# Fitting a nanobody to a helical face of the RutC family protein BU371

A surface that mixes hydrocarbon with charge sets a binder two tasks at once. It must cover the nonpolar side chains while leaving the charged ones either paired or exposed to water. The RutC family protein BU371, from Gammaproteobacteria, presents such a surface, with isoleucine, alanine and tyrosine lying among glutamates and lysines. The binder here is a nanobody of 125 residues. All structures and binding effects below, however plausible, are computed predictions and have not been measured.

Target sequence: MNHIIETKDAPKPIGPYSQALKIDNFIILSGQIPIDVISNQIPENIAEQTYLVLKNIKLILVHAKFQVHNIIKTTVFTTDLKKINIINEIYKKFFIDNKSNFPARSCVEVQKLPKNVKIEIEAMAFKK

Starting nanobody: QVQLQESGGGTVQPGGSLKLSCSAAPELFSSMKQFGWFRQAPGQEREFVAGIYVKFDVAYYADSVKGRFTISRDNAMNAVYLQMNSVKAEDTAVYYCAARLRINDEDPESTWDYWGQGTQVTVSS

A model of the two together, with the target as the first chain:
Amino acid sequence: MNHIIETKDAPKPIGPYSQALKIDNFIILSGQIPIDVISNQIPENIAEQTYLVLKNIKLILVHAKFQVHNIIKTTVFTTDLKKINIINEIYKKFFIDNKSNFPARSCVEVQKLPKNVKIEIEAMAFKK
Amino acid sequence: QVQLQESGGGTVQPGGSLKLSCSAAPELFSSMKQFGWFRQAPGQEREFVAGIYVKFDVAYYADSVKGRFTISRDNAMNAVYLQMNSVKAEDTAVYYCAARLRINDEDPESTWDYWGQGTQVTVSS
């Protein structure tokens, strides 16, 4: 049976989905958008949005007793692929700072994301 | 009142290296969200070269300098640096340090709040 994961330290779902689902040693996170749980605000620029999305992913993982280095796959959705260089720099620093290799990744440009955000990232993690 | 002050400009041969410095008063330095370097060649508009996000400690660069230039900052010295390596003739310009209170997706000069006076870099044999 799937185990629903939810923490107050990350944004609550804004639709009919769970923050994450855990099965044994495997967890799948819903796509995270850059909502700051304290201020309930979304930064305007894509650099702060990327940082905050990754922070929200980490908060959910840590709550579920995973670590960033357990991430095996990410999918990056952005409304502006021309900004991939800055997205990559922040993304790279996130994994390096958390002592992690880079997971497998897909990156796609989309026309629109929920709440008019510029980036959304989903993640999958596994630990032995 | 001088808020940002560049130094380290000069003449350098093609392929050479030069390090620019930008100093700021402690209160200004501690309140900024981003620092950047711009340059202006004769007859050209001022263009973005490199930026650094203070919160994330992440650098980013214009395509024309990526891999050759490095921006960094030193909190103890309240300074930002531009290490210029493998310089080319087209790098000849006045280089300006800039800072801003808010992060922006784009780097046009109009979005930067504080500027230095500029320092000349000349790449010539």

Residues are numbered sequentially along each chain, without an antibody numbering scheme. Two binding loops of the nanobody meet the target. From CDR2, Tyr53, Phe56, Val58 and Tyr60 lie against helices carrying the target's Ala47, Tyr51, Ile86 and Ile90. From CDR3, Ile103, Asp105 and Glu106 reach the region around the target's Asn45, Lys83 and Lys118. Each mutant is made from, and compared with, the working design, meaning the best one so far.

## CDR2 and the helical face

With the binder's Ala59 changed to Arg, the predicted interaction suffers badly. Alanine at this CDR2 position only grazes the target's Glu89, and arginine does no more, forming no salt bridge despite its opposite charge. The contacts do not explain so large a loss, although the loop may have trouble accommodating a long side chain here.

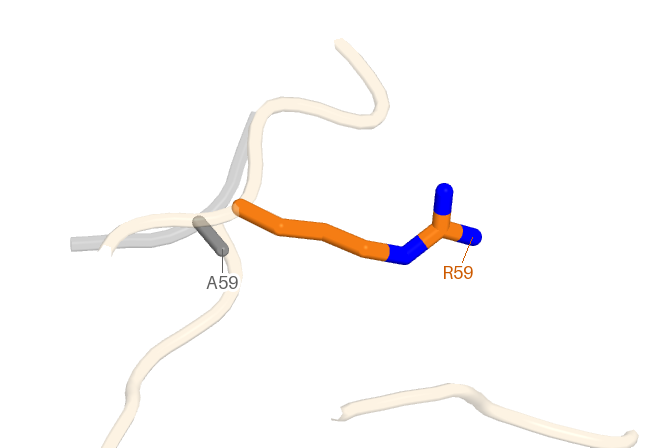
Ala59 to Arg, with no target residue near enough to draw; close-ups show the old side chain in gray, the new one in orange and any target residues in blue. Dashes in these pictures mark polar contacts in a single prediction; some don't hold up in repeat predictions, and the text doesn't count them.

Consider Phe56 to His. It greatly weakens predicted binding. The binder's phenylalanine rests against the target's Ala47, Glu48, Tyr51 and Ile90, whereas the histidine mutant cannot be placed reliably on the target. Histidine keeps a flat ring but brings polar nitrogens, which are probably costly to bury against a mostly hydrocarbon patch.

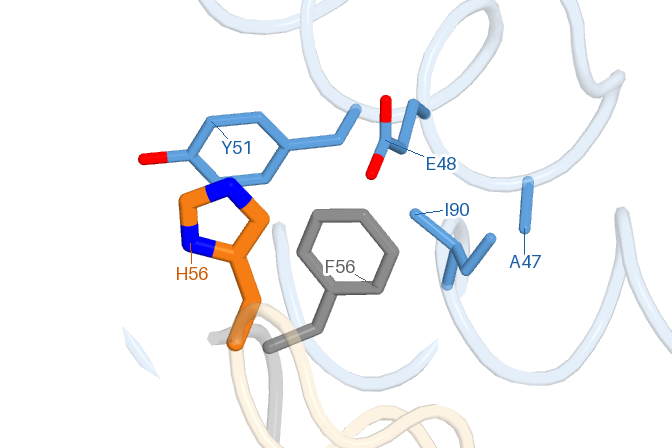
Phe56 to His, beside the target's Ala47, Glu48, Tyr51 and Ile90.

Once Phe56 to Arg, Ala59 to Pro and Glu106 to Val are in the sequence, expected affinity is far lower. No dependable arrangement of the complex emerges. Arginine brings charge to the nonpolar patch, proline restricts the CDR2 backbone, and valine cannot keep the salt bridge from Glu106 to the target's Lys83. Any of these could outweigh the relief of removing Glu106 from near the target's like-charged Asp80.

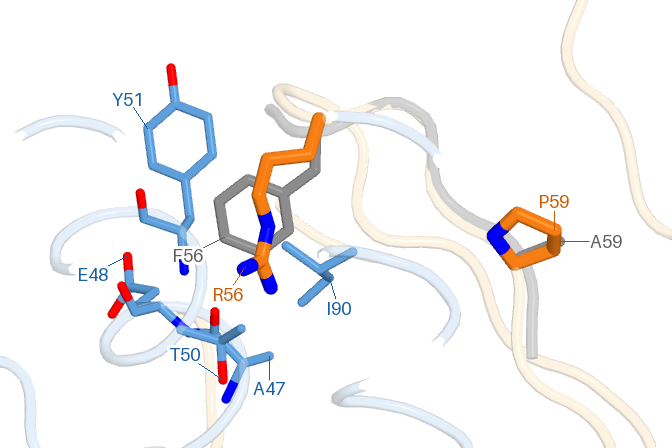
Phe56 to Arg and Ala59 to Pro, overlaid on the earlier pose, with the target's Ala47, Glu48, Thr50, Tyr51 and Ile90.

The edit under evaluation is Asp57 to Glu, and the mutant is predicted to bind about as tightly as the working design. Both acids make only glancing contact with the target's Lys93. The extra methylene preserves the charge without creating a salt bridge, so Asp57 stays.

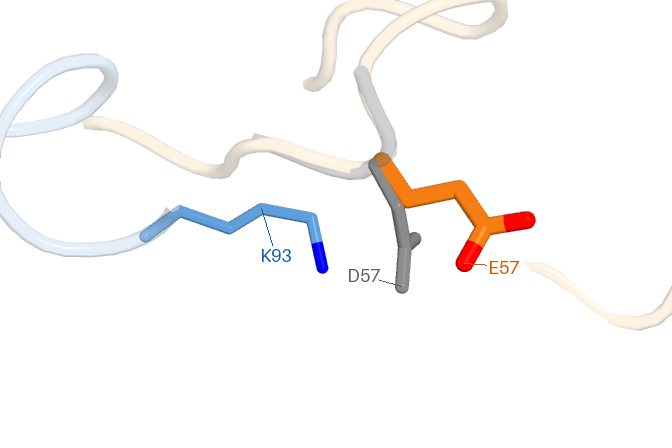
Asp57 to Glu, near the target's Lys93.

## CDR2 and the acidic pair in CDR3

In the mutant carrying Phe56 to Arg, Tyr60 to Phe and Asp105 to Gln, the modelled interaction suffers severely. Its position on the target is uncertain. The binder's Asp105 normally lies against the target's Asn45 and Ile46, hydrogen bonds to the Ile46 backbone and forms a salt bridge with Lys118. Neutral glutamine cannot supply that charge. With arginine also at position 56, little can be learned about removing the hydroxyl from Tyr60, which lies on the target's Ile86.

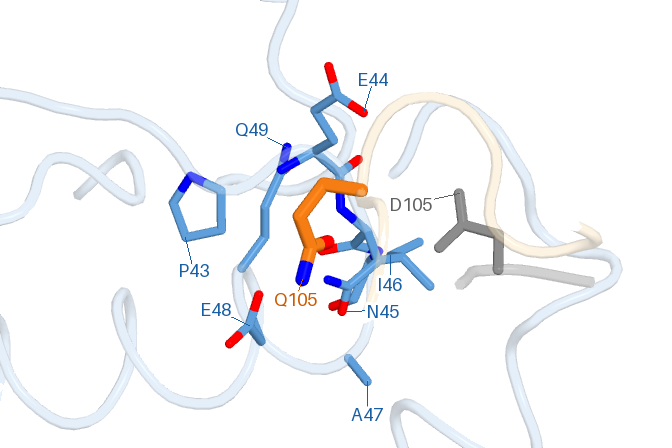
Asp105 to Gln, overlaid on the earlier pose, with the target's Pro43 through Gln49.

Take Tyr53 to Thr, Phe56 to Ile and Asp105 to Asn. Together they sharply reduce predicted binding, and no convincing binding mode remains. Threonine offers much less surface than the tyrosine that covers the target's Ala47 and Ile86. Isoleucine is nonpolar but branches close to the backbone, and asparagine keeps the shape of aspartate without its charge. The damage cannot be assigned to any one edit.

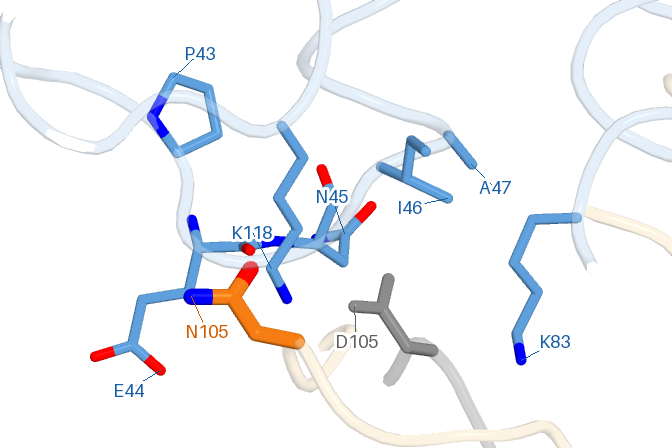
Asp105 to Asn, overlaid on the earlier pose, with the target's Pro43 through Ala47, Lys83 and Lys118.

With Ala59 to Gly in place, predicted affinity is higher, and this mutant becomes the working design. Like alanine, glycine merely brushes the target's Glu89, so no new contact accounts for the gain. Glycine allows backbone angles that other residues disfavor, and it takes up the least room. Either property might help CDR2 settle, which would also fit the poor result with arginine.

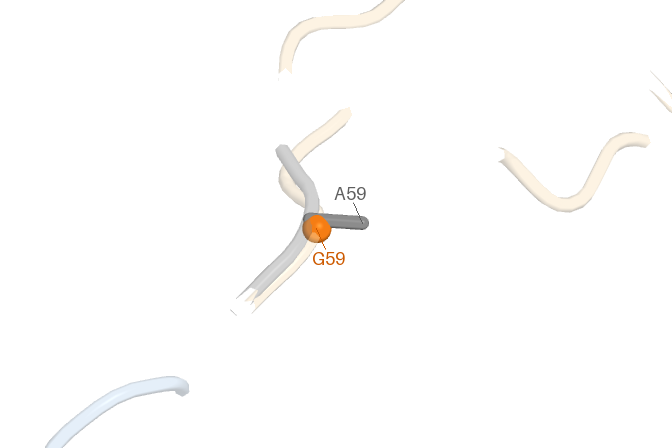
Ala59 to Gly, with no target residue close enough to be drawn.

The combination of Gly59 to Ala, Leu101 to Lys and Trp112 to Tyr gives a looser predicted binder than the working design. Position 59 still only skims the target's Glu89, and the two CDR3 positions have no lasting contact with the target before or after. Undoing the glycine edit is the likeliest cause, although this mutant alone cannot clear the other edits. Gly59 is kept.

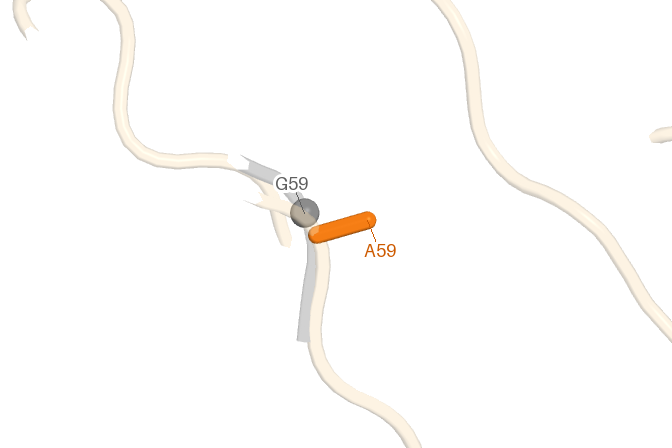
Gly59 to Ala, with no target residue within drawing distance.

For Gly59 to Arg, Asp105 to Ile and Glu106 to Tyr, the computed interaction deteriorates greatly. The mutant finds no well-defined seat on the target. Arginine at 59 is already unfavorable on its own in the starting design, and the other edits remove the acids that pair with the target's Lys118 and Lys83. Several liabilities probably add together.

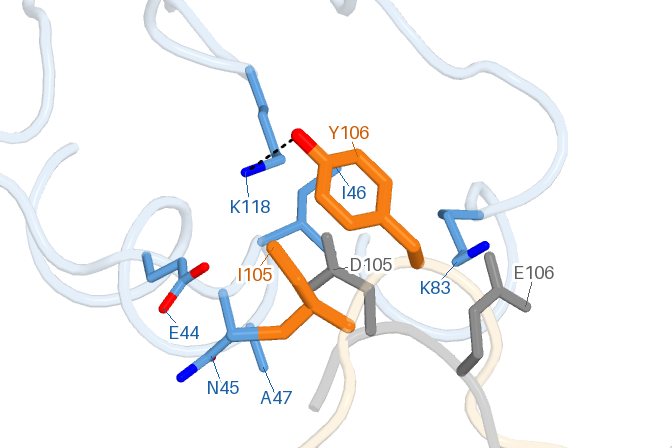
Asp105 to Ile and Glu106 to Tyr, with the target's Glu44 through Ala47, Lys83 and Lys118.

## The patch around the target's Ala47 and Tyr51

Now consider Phe56 to Leu. It leaves predicted binding essentially unchanged. Leucine meets the same target residues as phenylalanine: Ala47, Glu48, Tyr51 and Ile90. Set beside the histidine result, this suggests that the patch needs nonpolar bulk more than it needs an aromatic ring. The working design retains Phe56 at this stage.

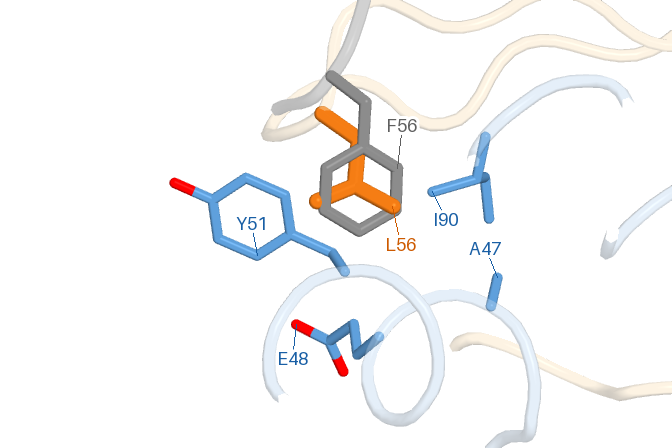
Phe56 to Leu, against the target's Ala47, Glu48, Tyr51 and Ile90.

When Tyr53 to Leu, Lys55 to Leu and Asp57 to Leu are introduced, expected affinity falls steeply. The complex no longer has a trustworthy predicted geometry. The binder loses the ring that covers the target's Ala47 and Ile86, along with two peripheral charges: Lys55, at the edge of the target's Glu48 and Tyr51, and Asp57, near its Lys93. Greater hydrophobicity evidently does not suffice, perhaps because these peripheral positions face water and charged neighbors.

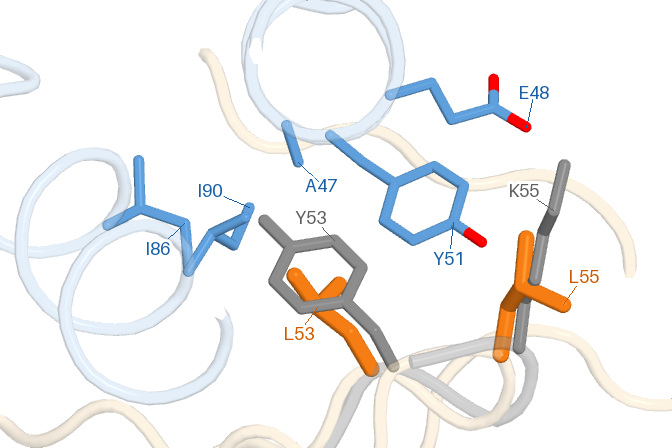
Tyr53 to Leu and Lys55 to Leu, with the target's Ala47, Glu48, Tyr51, Ile86 and Ile90.

Evaluated together, Tyr53 to Trp, Asp105 to Tyr and Glu106 to Lys yield a far looser predicted binder. Its placement is too uncertain for new contacts to be read. Tryptophan may be too large for the space beside the target's Ala47 and Ile86. Meanwhile, tyrosine cannot form the salt bridge to the target's Lys118, and lysine at 106 would face the like charge of its Lys83.

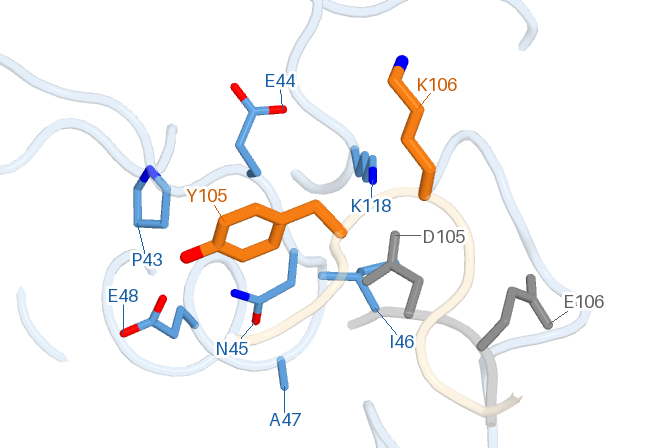
Asp105 to Tyr and Glu106 to Lys, overlaid on the earlier pose, with the target's Pro43 through Glu48 and Lys118.

The predicted interaction between the target and the Phe56 to Ser mutant suffers heavily. No reliable docking position survives. Serine is both small and polar, so it probably leaves the target's Ala47, Tyr51 and Ile90 uncovered. Like the histidine mutant, this single edit points to position 56 as a hydrophobic anchor.

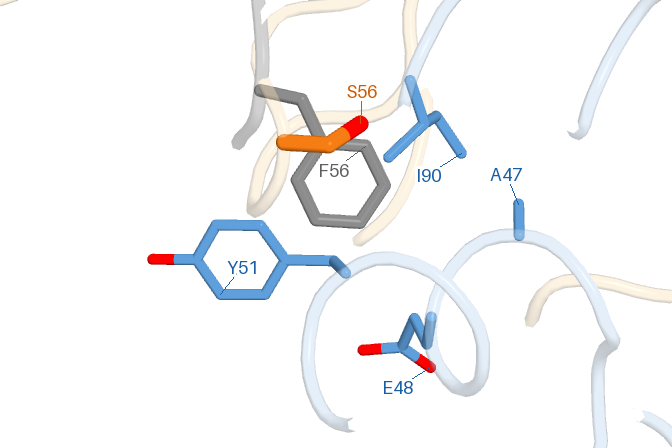
Phe56 to Ser, beside the target's Ala47, Glu48, Tyr51 and Ile90.

## CDR3, the charged rim and the neighboring helices

Take Phe56 to Leu together with Arg102 to Lys and Glu109 to Ala. The combination helps predicted binding, and all three edits enter the working design. Leu56 now lies against the target's Ala47 and Tyr51. Lys102 forms a salt bridge with the target's Glu44, where arginine had no persistent partner, and position 109 stays out of steady contact. Since leucine alone is neutral, the gain probably involves the CDR3 edits, but neither is tested separately.

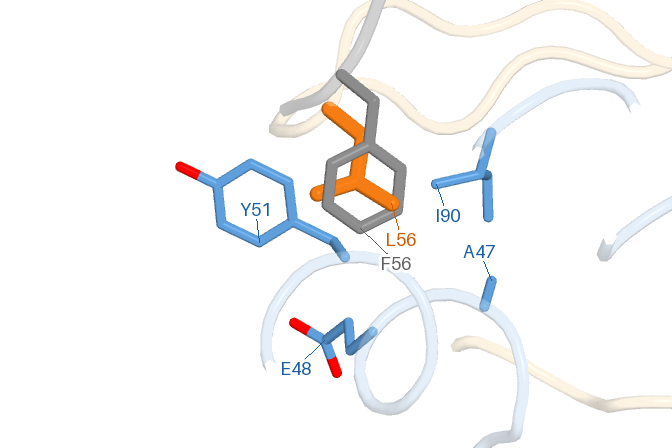
Phe56 to Leu, with the target's Ala47, Glu48, Tyr51 and Ile90.

Once Leu56 to Asn, Lys102 to Tyr and Ile103 to Thr are present, computed affinity is much lower. The mutant lacks a credible bound orientation. Asparagine resembles leucine in size but is polar, in keeping with the other poor results for polar residues at 56. Tyrosine also gives up the charge pairing with the target's Glu44, and threonine shortens the side chain that rests on its Asn45 and Glu48.

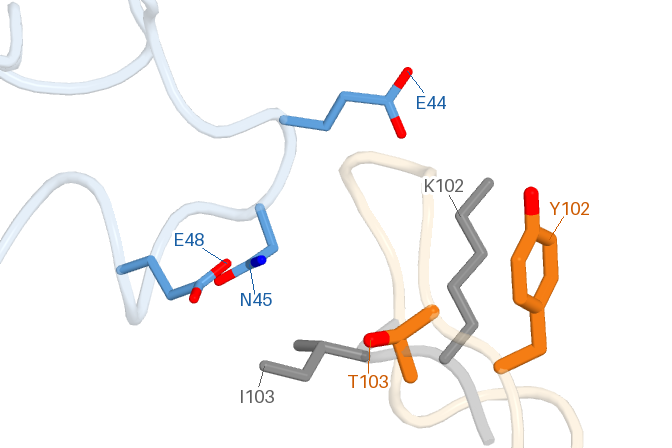
Lys102 to Tyr and Ile103 to Thr, overlaid on the earlier pose, with the target's Glu44, Asn45 and Glu48.

The mutant with Val58 to Arg, Asp105 to His and Glu106 to Trp is predicted to bind far more loosely than the working design. Here too the geometry is unresolved. The binder's Val58 nestles against the target's Glu89, Ile90 and Lys93, where arginine may be too long and too highly charged. Histidine removes the acid facing the target's Lys118. Glu106 by now has only marginal contact with the target's Lys83, but tryptophan adds considerable bulk there.

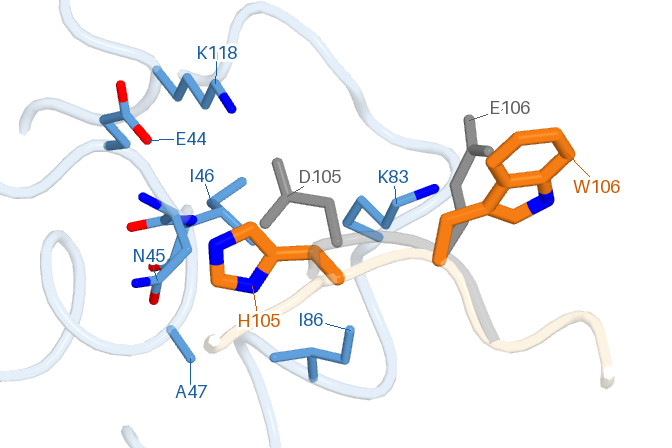
Asp105 to His and Glu106 to Trp, with the target's Glu44 through Ala47, Lys83, Ile86 and Lys118.

With Leu101 to Lys, Lys102 to Arg and Trp112 to Tyr, the predicted interaction is about the same, and the working design stands. None of the new side chains holds a steady contact, and the salt bridge to the target's Glu44 disappears. That bridge therefore seems dispensable, unless the other edits compensate. The apparent tolerance at 101 and 112 also supports blaming Ala59 for the earlier loss in the mutant that shares these two edits.

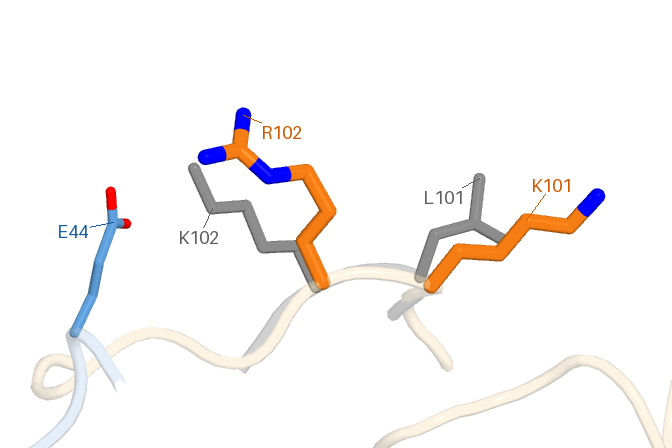
Lys102 to Arg and Leu101 to Lys, with the target's Glu44.

Consider Tyr53 to Phe, Glu106 to Asp and Pro108 to Tyr. They improve predicted binding and are all carried forward. Phenylalanine keeps the contacts with the target's Ala47 and Ile86, so the hydroxyl appears unnecessary. Asp106 forms a salt bridge with the target's Lys83, which the longer glutamate had been only grazing. Position 108 has no sustained contact with either side chain. The restored charge pair is a plausible contributor, but the edits share the credit.

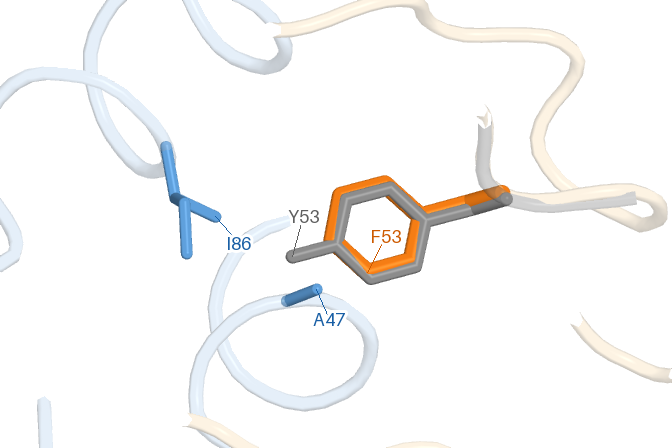
Tyr53 to Phe, against the target's Ala47 and Ile86.

## The assembled interface

This last mutant is the best design overall, with a confidently modelled interface and much stronger predicted binding than the starting nanobody. It carries Tyr53 to Phe, Phe56 to Leu, Ala59 to Gly, Arg102 to Lys, Glu106 to Asp, Pro108 to Tyr and Glu109 to Ala. In this model, Leu56 also reaches the target's Ile90, and the binder's framework residue Asp63 hydrogen bonds to the target's Asn85.

Final sequence: QVQLQESGGGTVQPGGSLKLSCSAAPELFSSMKQFGWFRQAPGQEREFVAGIFVKLDVGYYADSVKGRFTISRDNAMNAVYLQMNSVKAEDTAVYYCAARLKINDDDYASTWDYWGQGTQVTVSS

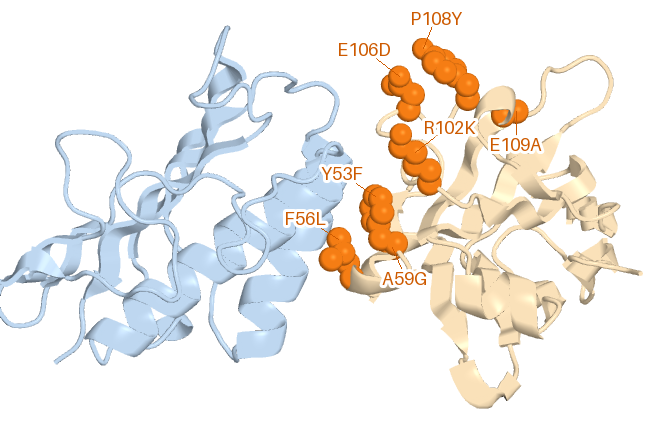
The whole final complex, with the target in pale blue, the binder in pale orange and the side chains that differ from the start as orange spheres.

## What this target wants

The predictions favor a CDR2 that covers the target's Ala47, Tyr51, Ile86 and Ile90 with well-fitted nonpolar side chains. The clearest requirement is Phe or Leu at binder position 56. Phe or Tyr suits position 53, with Val58 and Tyr60 completing the surface. Glycine is preferred at 59, apparently for reasons other than direct contact.

In CDR3, they favor Ile103 against the target's Asn45 and Glu48, and acids facing its lysines: Asp105 toward Lys118 and the Ile46 backbone, and Asp106 toward Lys83. Every mutant that replaces Asp105 is predicted to bind far worse, though each also carries other edits. Lys102 can pair with the target's Glu44, but appears optional.

The changes to avoid are polar residues at 56 and arginine at 59. On the less direct evidence of combined edits, the predictions also discourage removing the CDR3 acids and replacing the charged edge of CDR2 with hydrocarbon.